The target was valine--tRNA ligase from Mesorhizobium sp., possibly just one domain of it: MLSDATICLPLGSLVDLSAKKARLEKAIAKTEQETDRIARKLSNEKFVANANPDVVAAERERLGELASLKLALTRISEAG

The starting binder was a nanobody (VHH) of 114 residues: QVQLVESGGGLVQVGGSLRLSCVVSGSIDILALMGWYRQAPGKRREMVADITSSGSTNYAGSVKGRFTISRDNAKKTSYLQMNNVKPEDTGVYYCRLIAYEGYWGQGTQVTVSS

Co-folded model of the target and the binder:
């Protein structure tokens, strides 16, 4: 069935894209905030030296995951 | 291989200014935190300033209002602008990078002369 979604492309699509972009920008900012938190923890030499090595490794892995997520969100935001 | 190369160190007069640079080389996409530490002879290495990828800065109390950290993400470079330098600012200044791993530069000497 041809739906109202197909017919509503002109104005509804612009509003949807604006809302989608705002949600993506908010998600990027949240990803950056978490990245900052982890980076500051890992910059603390006493934490790195004294913490369980598995905990430190998990924090480093999380930084990598956040970097990938930020890149993906940024590419989606720029495309649309 | 990721390498950090400091430059801009040298001799500076009390009350003067100096700008340090640190360039990150290698294929690395994440520069989560870039920073500067320093070590005077016989003392422990101490944090001077750092800046996160979002631009959030932190400074040691002894340098607040005198030093400014900044970064250029396109150039993978951090800068430390040192103004109104004092004799206690003398030391080896090390670039710091937090990415997947933590990295240190080789250090650059800053000497404040009276």
């Amino acid at each position: 069935m041809l739906s109202d979604a197909t017919i509503c492309l002109p104005l509804g699509s612009l509003v949807d894209l604006s809302a989608k972009k705002a949600r993506l920008e908010k998600a990027i900012a949240k990803t950056e905030q978490e990245t900052d938190r982890i980076a500051r923890k890992l910059s603390n030499e006493k934490f790195v030296a004294n913490a369980n090595p598995d905990v430190v490794a998990a924090e480093r892995e999380r930084l990598g995951e956040l970097a990938s997520l930020k890149l993906a969100l940024t590419r989606i935001s720029e495309a649309g | 291989q990721v390498q950090l190369v400091e430059s801009g160190g040298g001799l500076v007069q009390v009350g003067g200014s100096l700008r340090l640079s640190c360039v990150v080389s290698g294929s690395i996409d994440i520069l989560a935190l870039m920073g500067w530490y320093r070590q005077a002879p016989g003392k422990r290495r101490e944090m001077v300033a750092d800046i996160t990828s979002s631009g959030s800065t932190n400074y040691a109390g002894s340098v607040k209002g005198r030093f400014t950290i900044s970064r250029d993400n396109a150039k993978k470079t951090s800068y430390l602008q040192m103004n109104n330098v004092k004799p206690e600012d003398t030391g080896v200044y090390y670039c710091r990078l937090i990415a997947y791993e933590g990295y240190w530069g080789q250090g650059t000497q800053v000497t404040v002369s009276s």

The site lay on helices, within target residues E32 to K46 and R60 to A67. It offered charged side chains, including D36 and R40, alongside nonpolar surface at A39, L42, L63 and A67. The binder's CDR2 loop faced D36 and R40, while CDR1 and CDR3 covered the nonpolar part. Residue numbers run sequentially along each chain and follow no antibody scheme.

All structures, and all effects of a change on binding, were computed rather than measured. Each design was built from and compared with the best one so far, called the reference, which at first was the starting nanobody.

The first design carried I98→W in CDR3, and the modelled interaction became much weaker. The isoleucine had rested against target A39, L42 and S43. With tryptophan, the binder could not be placed reliably on the target, which suggested that the large ring did not fit the space.

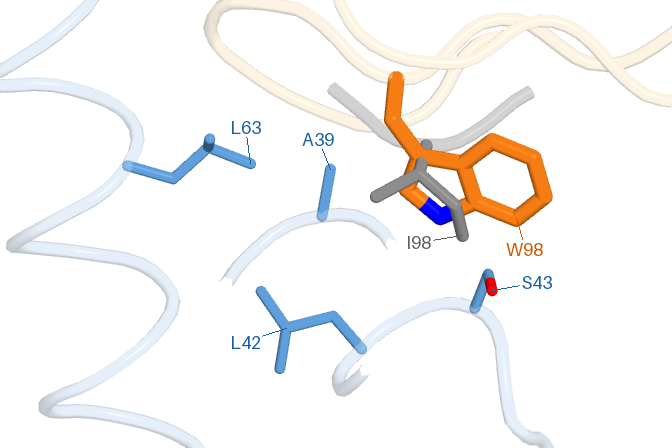
I98→W beside target A39, L42, S43 and L63, with the old side chain gray, the new one orange and target residues blue. Throughout, dashed lines are the polar contacts of just the one model drawn; the description keeps to bonds found in a majority of the models.

Pairing T52→N with S54→V in CDR2 gave a large predicted loss. Both original residues had hydrogen-bonded to target D36, and T52 had also lain against D36 and R40. No dependable complex emerged. Valine has no hydroxyl to offer a carboxylate, a plausible cost, but this design could not separate the two changes.

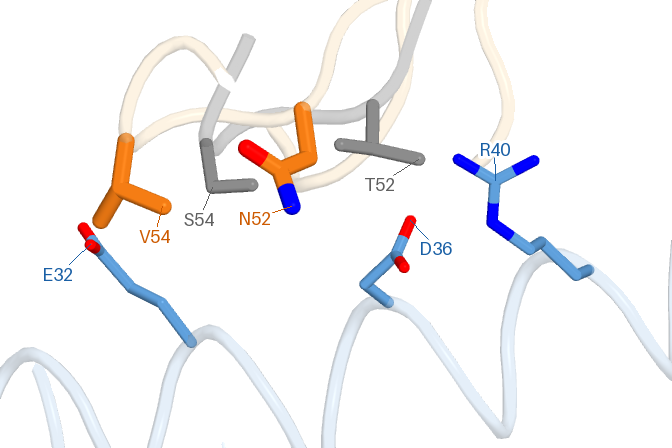
T52→N and S54→V with target E32, D36 and R40.

With S56→D in CDR2, predicted binding was about the same, and the reference was kept. The backbone hydrogen bond to target R40 survived, while the serine's side-chain hydrogen bond gave way to a salt bridge. The attraction between the charges may have been offset by the cost of stripping water from the aspartate.

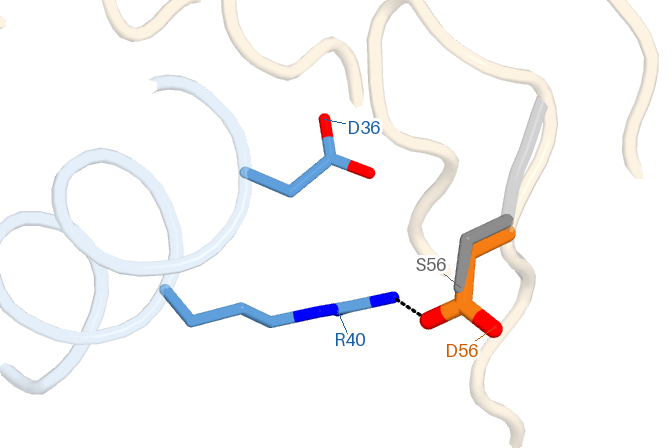
S56→D with target D36 and R40.

For L33→Q in CDR1, the predicted effect was strongly negative. Leucine had nestled against target A39, R40 and S43, and the glutamine variant found no convincing binding position. A polar amide was probably ill suited to a place where hydrocarbon had covered the helix.

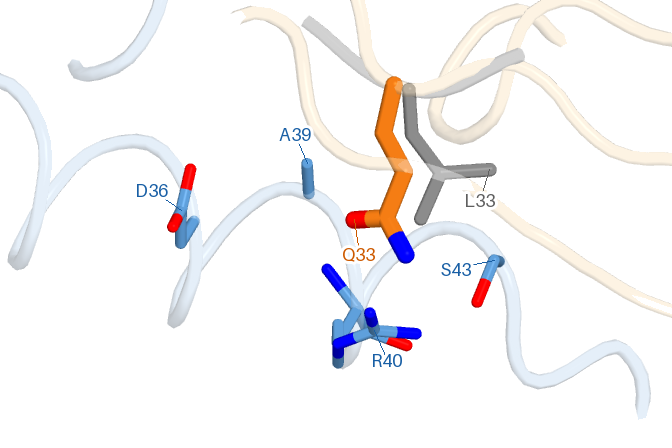
L33→Q laid onto the reference pose, near target D36, A39, R40 and S43.

The next design combined S54→G in CDR2 with I98→L, Y100→F and E101→T in CDR3, and the modelled interaction got weaker. G54 bonded to target D36 through its backbone, and L98 kept target A39 and L42 but lost S43. F100 stayed against target G64 and added a backbone hydrogen bond to R60, which T101, like the glutamate, only grazed. Binder R96 also gained a hydrogen bond to the target's S43 backbone. New bonds thus did not guarantee a better design, and no single change could be blamed.

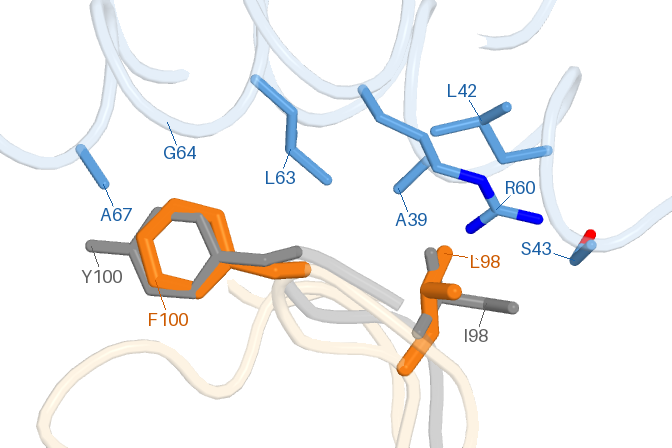
I98→L and Y100→F among target A39, L42, S43, R60 and G64.

N58→L in CDR2 brought a large predicted loss. The asparagine had only brushed target R40, yet the leucine variant had no trustworthy placement. So slight a contact did not explain the result.

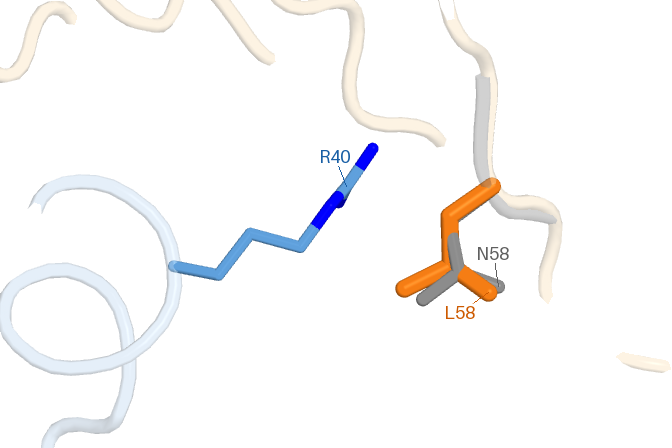
N58→L laid onto the reference pose, next to target R40.

Y100→S in CDR3 brought a predicted gain, and this design became the reference. The tyrosine had leaned on target G64, whereas serine scarcely reached R60, L63 and G64. Elsewhere, binder D29 settled against target A67. One reading was that removing the bulky ring let the loops sit more comfortably on this helix, even though position 100 itself touched it less.

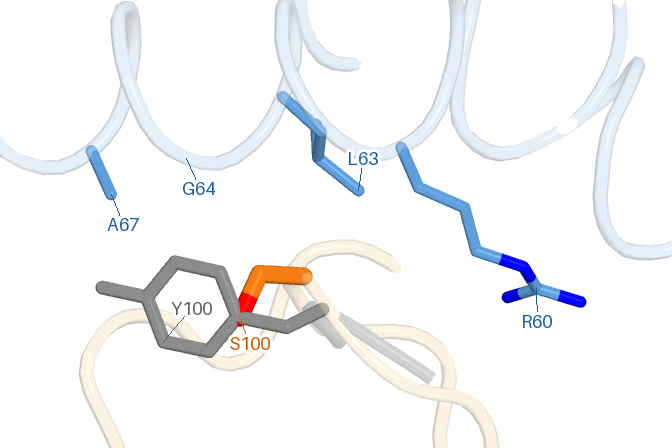
Y100→S with target R60, L63, G64 and A67.

On that background, S56→H had an essentially neutral predicted effect and was not carried forward. Histidine reproduced the serine's backbone and side-chain hydrogen bonding to target R40. The contact between binder D29 and target A67 disappeared at no evident cost, so it was unlikely to be the main reason for the preceding gain.

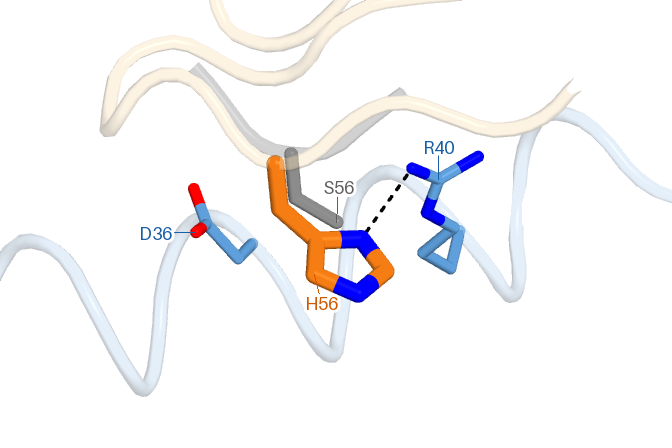
S56→H with target D36 and R40.

Changing S53→A in CDR2 together with R96→Y in CDR3 weakened the modelled interaction. S53 had been at the fringe of target T35, D36 and K70, and alanine was similarly marginal to E32 and D36. R96 had hardly met target L42, while tyrosine pressed against S43. These contacts offered no clear cause, and either change could have been responsible.

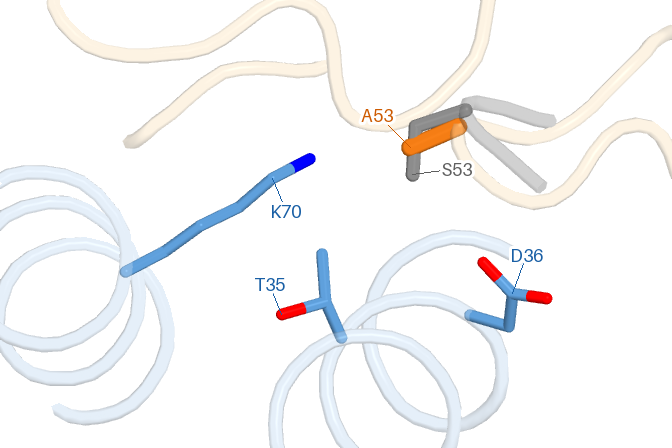
S53→A with target T35, D36 and K70.

The CDR3 pair I98→L and E101→Y produced a large predicted loss. Leucine again held target A39 and L42 without reaching S43. Tyrosine lay against target R60, which the glutamate had merely skimmed, and binder D29 left target A67. Both designs containing L98 had fared poorly, hinting that isoleucine's branching suited this spot, although leucine was never tested alone.

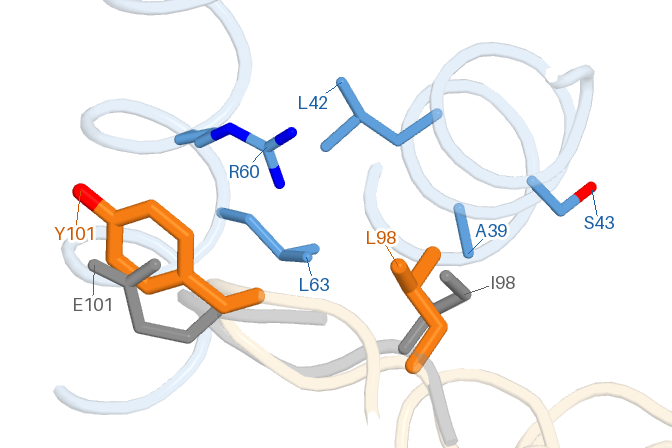
I98→L and E101→Y among target A39, L42, S43, R60 and L63.

After S56→W, the modelled interaction was much weaker. The backbone still bonded to target R40, but the side chain no longer did. That modest difference hardly accounted for so large an effect, and the sheer bulk of tryptophan may have been the greater problem.

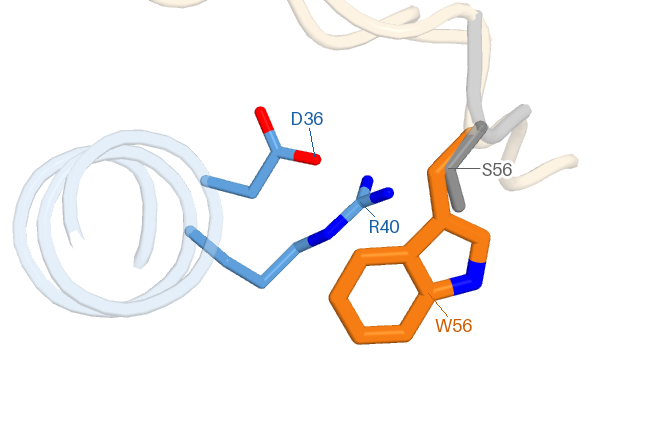
S56→W with target D36 and R40.

S56→P left predicted binding roughly unchanged, and serine stayed in the reference. Proline, like tryptophan, retained only the backbone hydrogen bond to target R40, and binder D29 again lost touch with target A67. The side-chain bond therefore appeared dispensable. With aspartate, histidine and proline all tolerated, size became the likelier explanation for the tryptophan result.

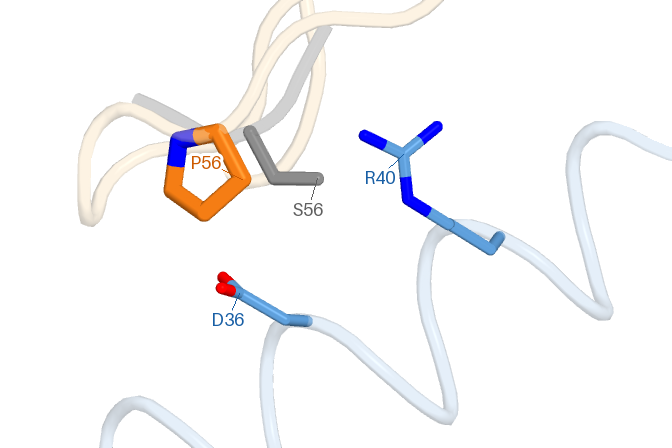
S56→P with target D36 and R40.

Made on its own, T52→N had a negative predicted effect. Asparagine still touched and hydrogen-bonded to target D36 but no longer lay against R40. Binder S54 lost its hydrogen bond to D36, and binder L33 drew away from target S43, although binder R96 now contacted S43 and bonded to its backbone. The longer amide seemed to preserve its own bond while disturbing the arrangement around D36.

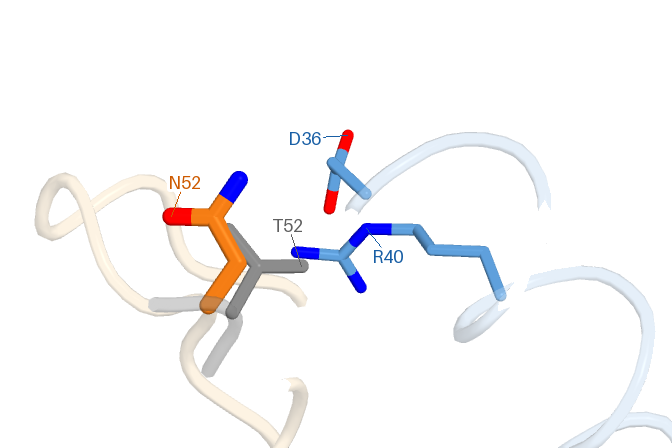
T52→N with target D36 and R40.

L33→H in CDR1 with D50→E in CDR2 weakened the modelled interaction greatly. L33 had covered target A39, R40 and S43, and D50 had formed a salt bridge with R40. The variant yielded no reliable complex. Histidine brought polarity to a packing position, and glutamate held the same charge farther out, so either might have spoiled the fit around R40.

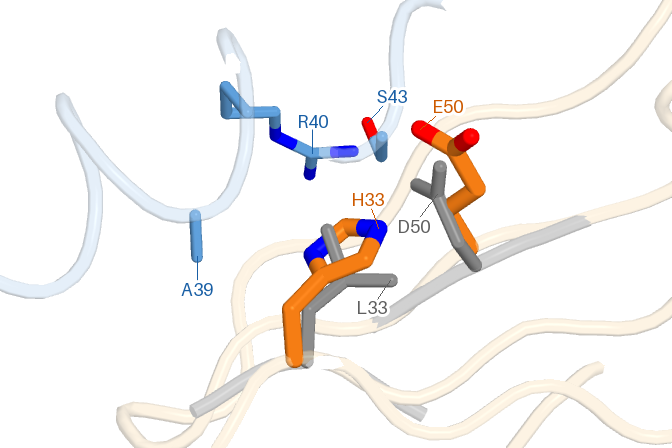
L33→H and D50→E laid onto the reference pose, near target A39, R40 and S43.

A design spanning all three loops, with A32→Y, T52→S, N58→D and E101→W, strengthened the modelled interaction and became the reference. In CDR1, alanine had touched only target L63, while tyrosine also reached T35 and hydrogen-bonded to the L63 backbone. In CDR3, tryptophan turned a glancing approach to target R60 into close packing, a common arrangement for an aromatic ring and an arginine.

In CDR2, S52 kept a hydroxyl bonded to target D36 but gave up R40, and D58 remained at the edge of R40. Binder D29 and L33 lost target A67 and S43, respectively. The added aromatic surface was a plausible source of the gain, but none of the changes was isolated.

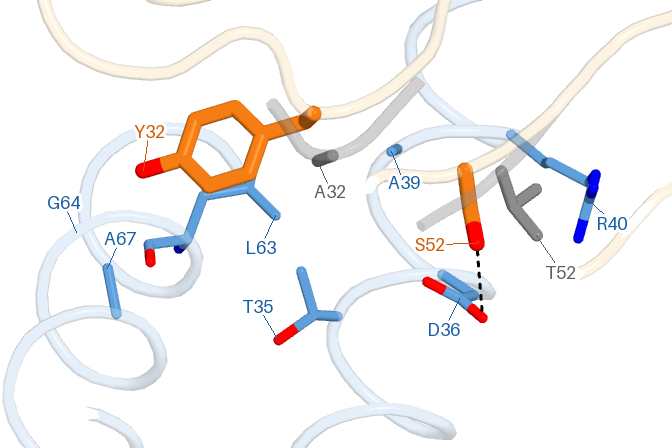
A32→Y and T52→S among target T35, D36, R40 and L63.

I28→V in CDR1 and S100→P in CDR3 together had a positive predicted effect, and both entered the reference. Neither residue at position 28 made lasting contact with the target. S100, which by then had a backbone hydrogen bond to target R60, gave way to a proline resting against that arginine, while binder I98 lost target A39. Proline restricts the backbone and may have steadied the loop, though an indirect contribution from V28 could not be excluded.

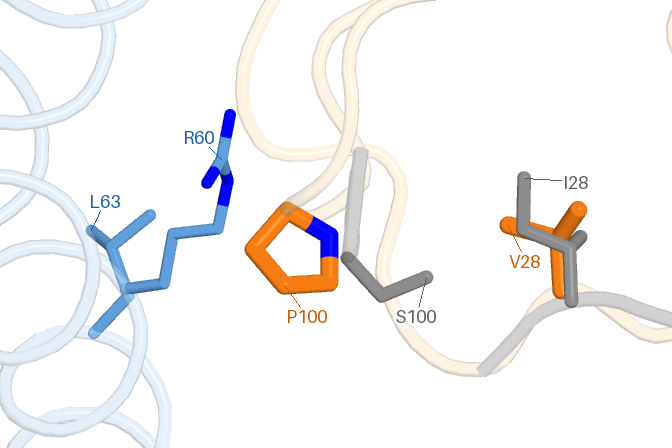
S100→P and I28→V with target R60 and L63.

Combining S54→D in CDR2 with R96→I in CDR3 led to a large predicted loss. In the reference, S54 lay against target E32 and hydrogen-bonded to D36, while R96 bonded to the target's S43 backbone. The variant could not be positioned with confidence. Aspartate would probably be repelled by those acidic neighbours, and isoleucine's side chain cannot donate a hydrogen bond, so both changes were suspect.

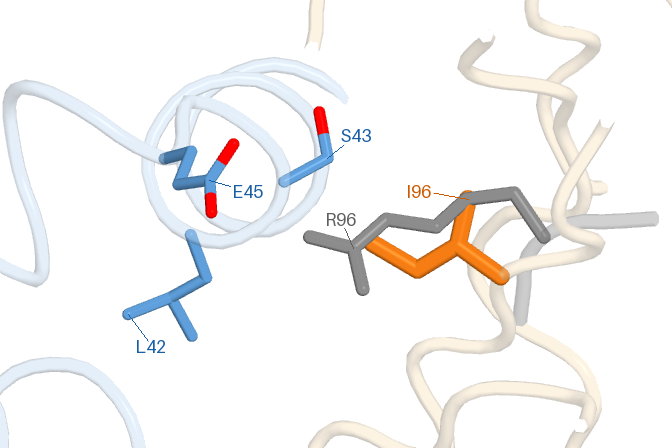
R96→I with target L42, S43 and E45.

The best design overall carried I28→V, A32→Y, T52→S, N58→D, Y100→P (by way of serine) and E101→W. Its interface was modelled with confidence, and its predicted interaction was far stronger than that of the starting nanobody.

Its sequence was: QVQLVESGGGLVQVGGSLRLSCVVSGSVDILYLMGWYRQAPGKRREMVADISSSGSTDYAGSVKGRFTISRDNAKKTSYLQMNNVKPEDTGVYYCRLIAPWGYWGQGTQVTVSS

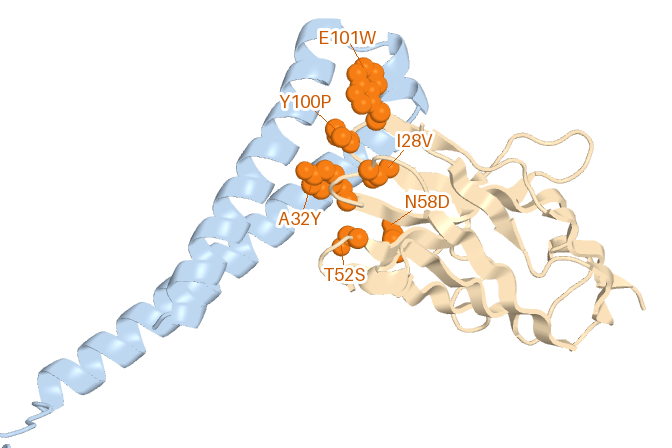
The whole final complex, with the target pale blue, the binder pale orange and side chains that differ from the start as orange spheres.

Taken together, the predictions favored a binder that met target D36 and R40 with short polar side chains: hydroxyls at binder positions 52 and 54 for D36, and an aspartate at 50 for R40. Position 56 held R40 through its backbone and accepted several side chains. Beside this polar patch, they favored medium-sized aliphatic residues, with binder L33 over target A39 and R40 and binder I98 over target L42 and S43.

Toward the other helix, the favored combination placed binder Y32 on target T35 and L63, and binder P100 and W101 on target R60, although each arrived with other changes. Binder R96 bonded to the target's S43 backbone, and framework W104 touched and bonded to target E45. Framework R44 sat near the like-charged target K46, a possible liability that went untested.

The predictions disfavored tryptophan at binder positions 56 and 98, glutamine at 33, asparagine at 52 and leucine at 58, and preferred a small residue to tyrosine at 100. On the less direct evidence of combined changes, they also argued against leucine at 98 and against replacing S54 or R96.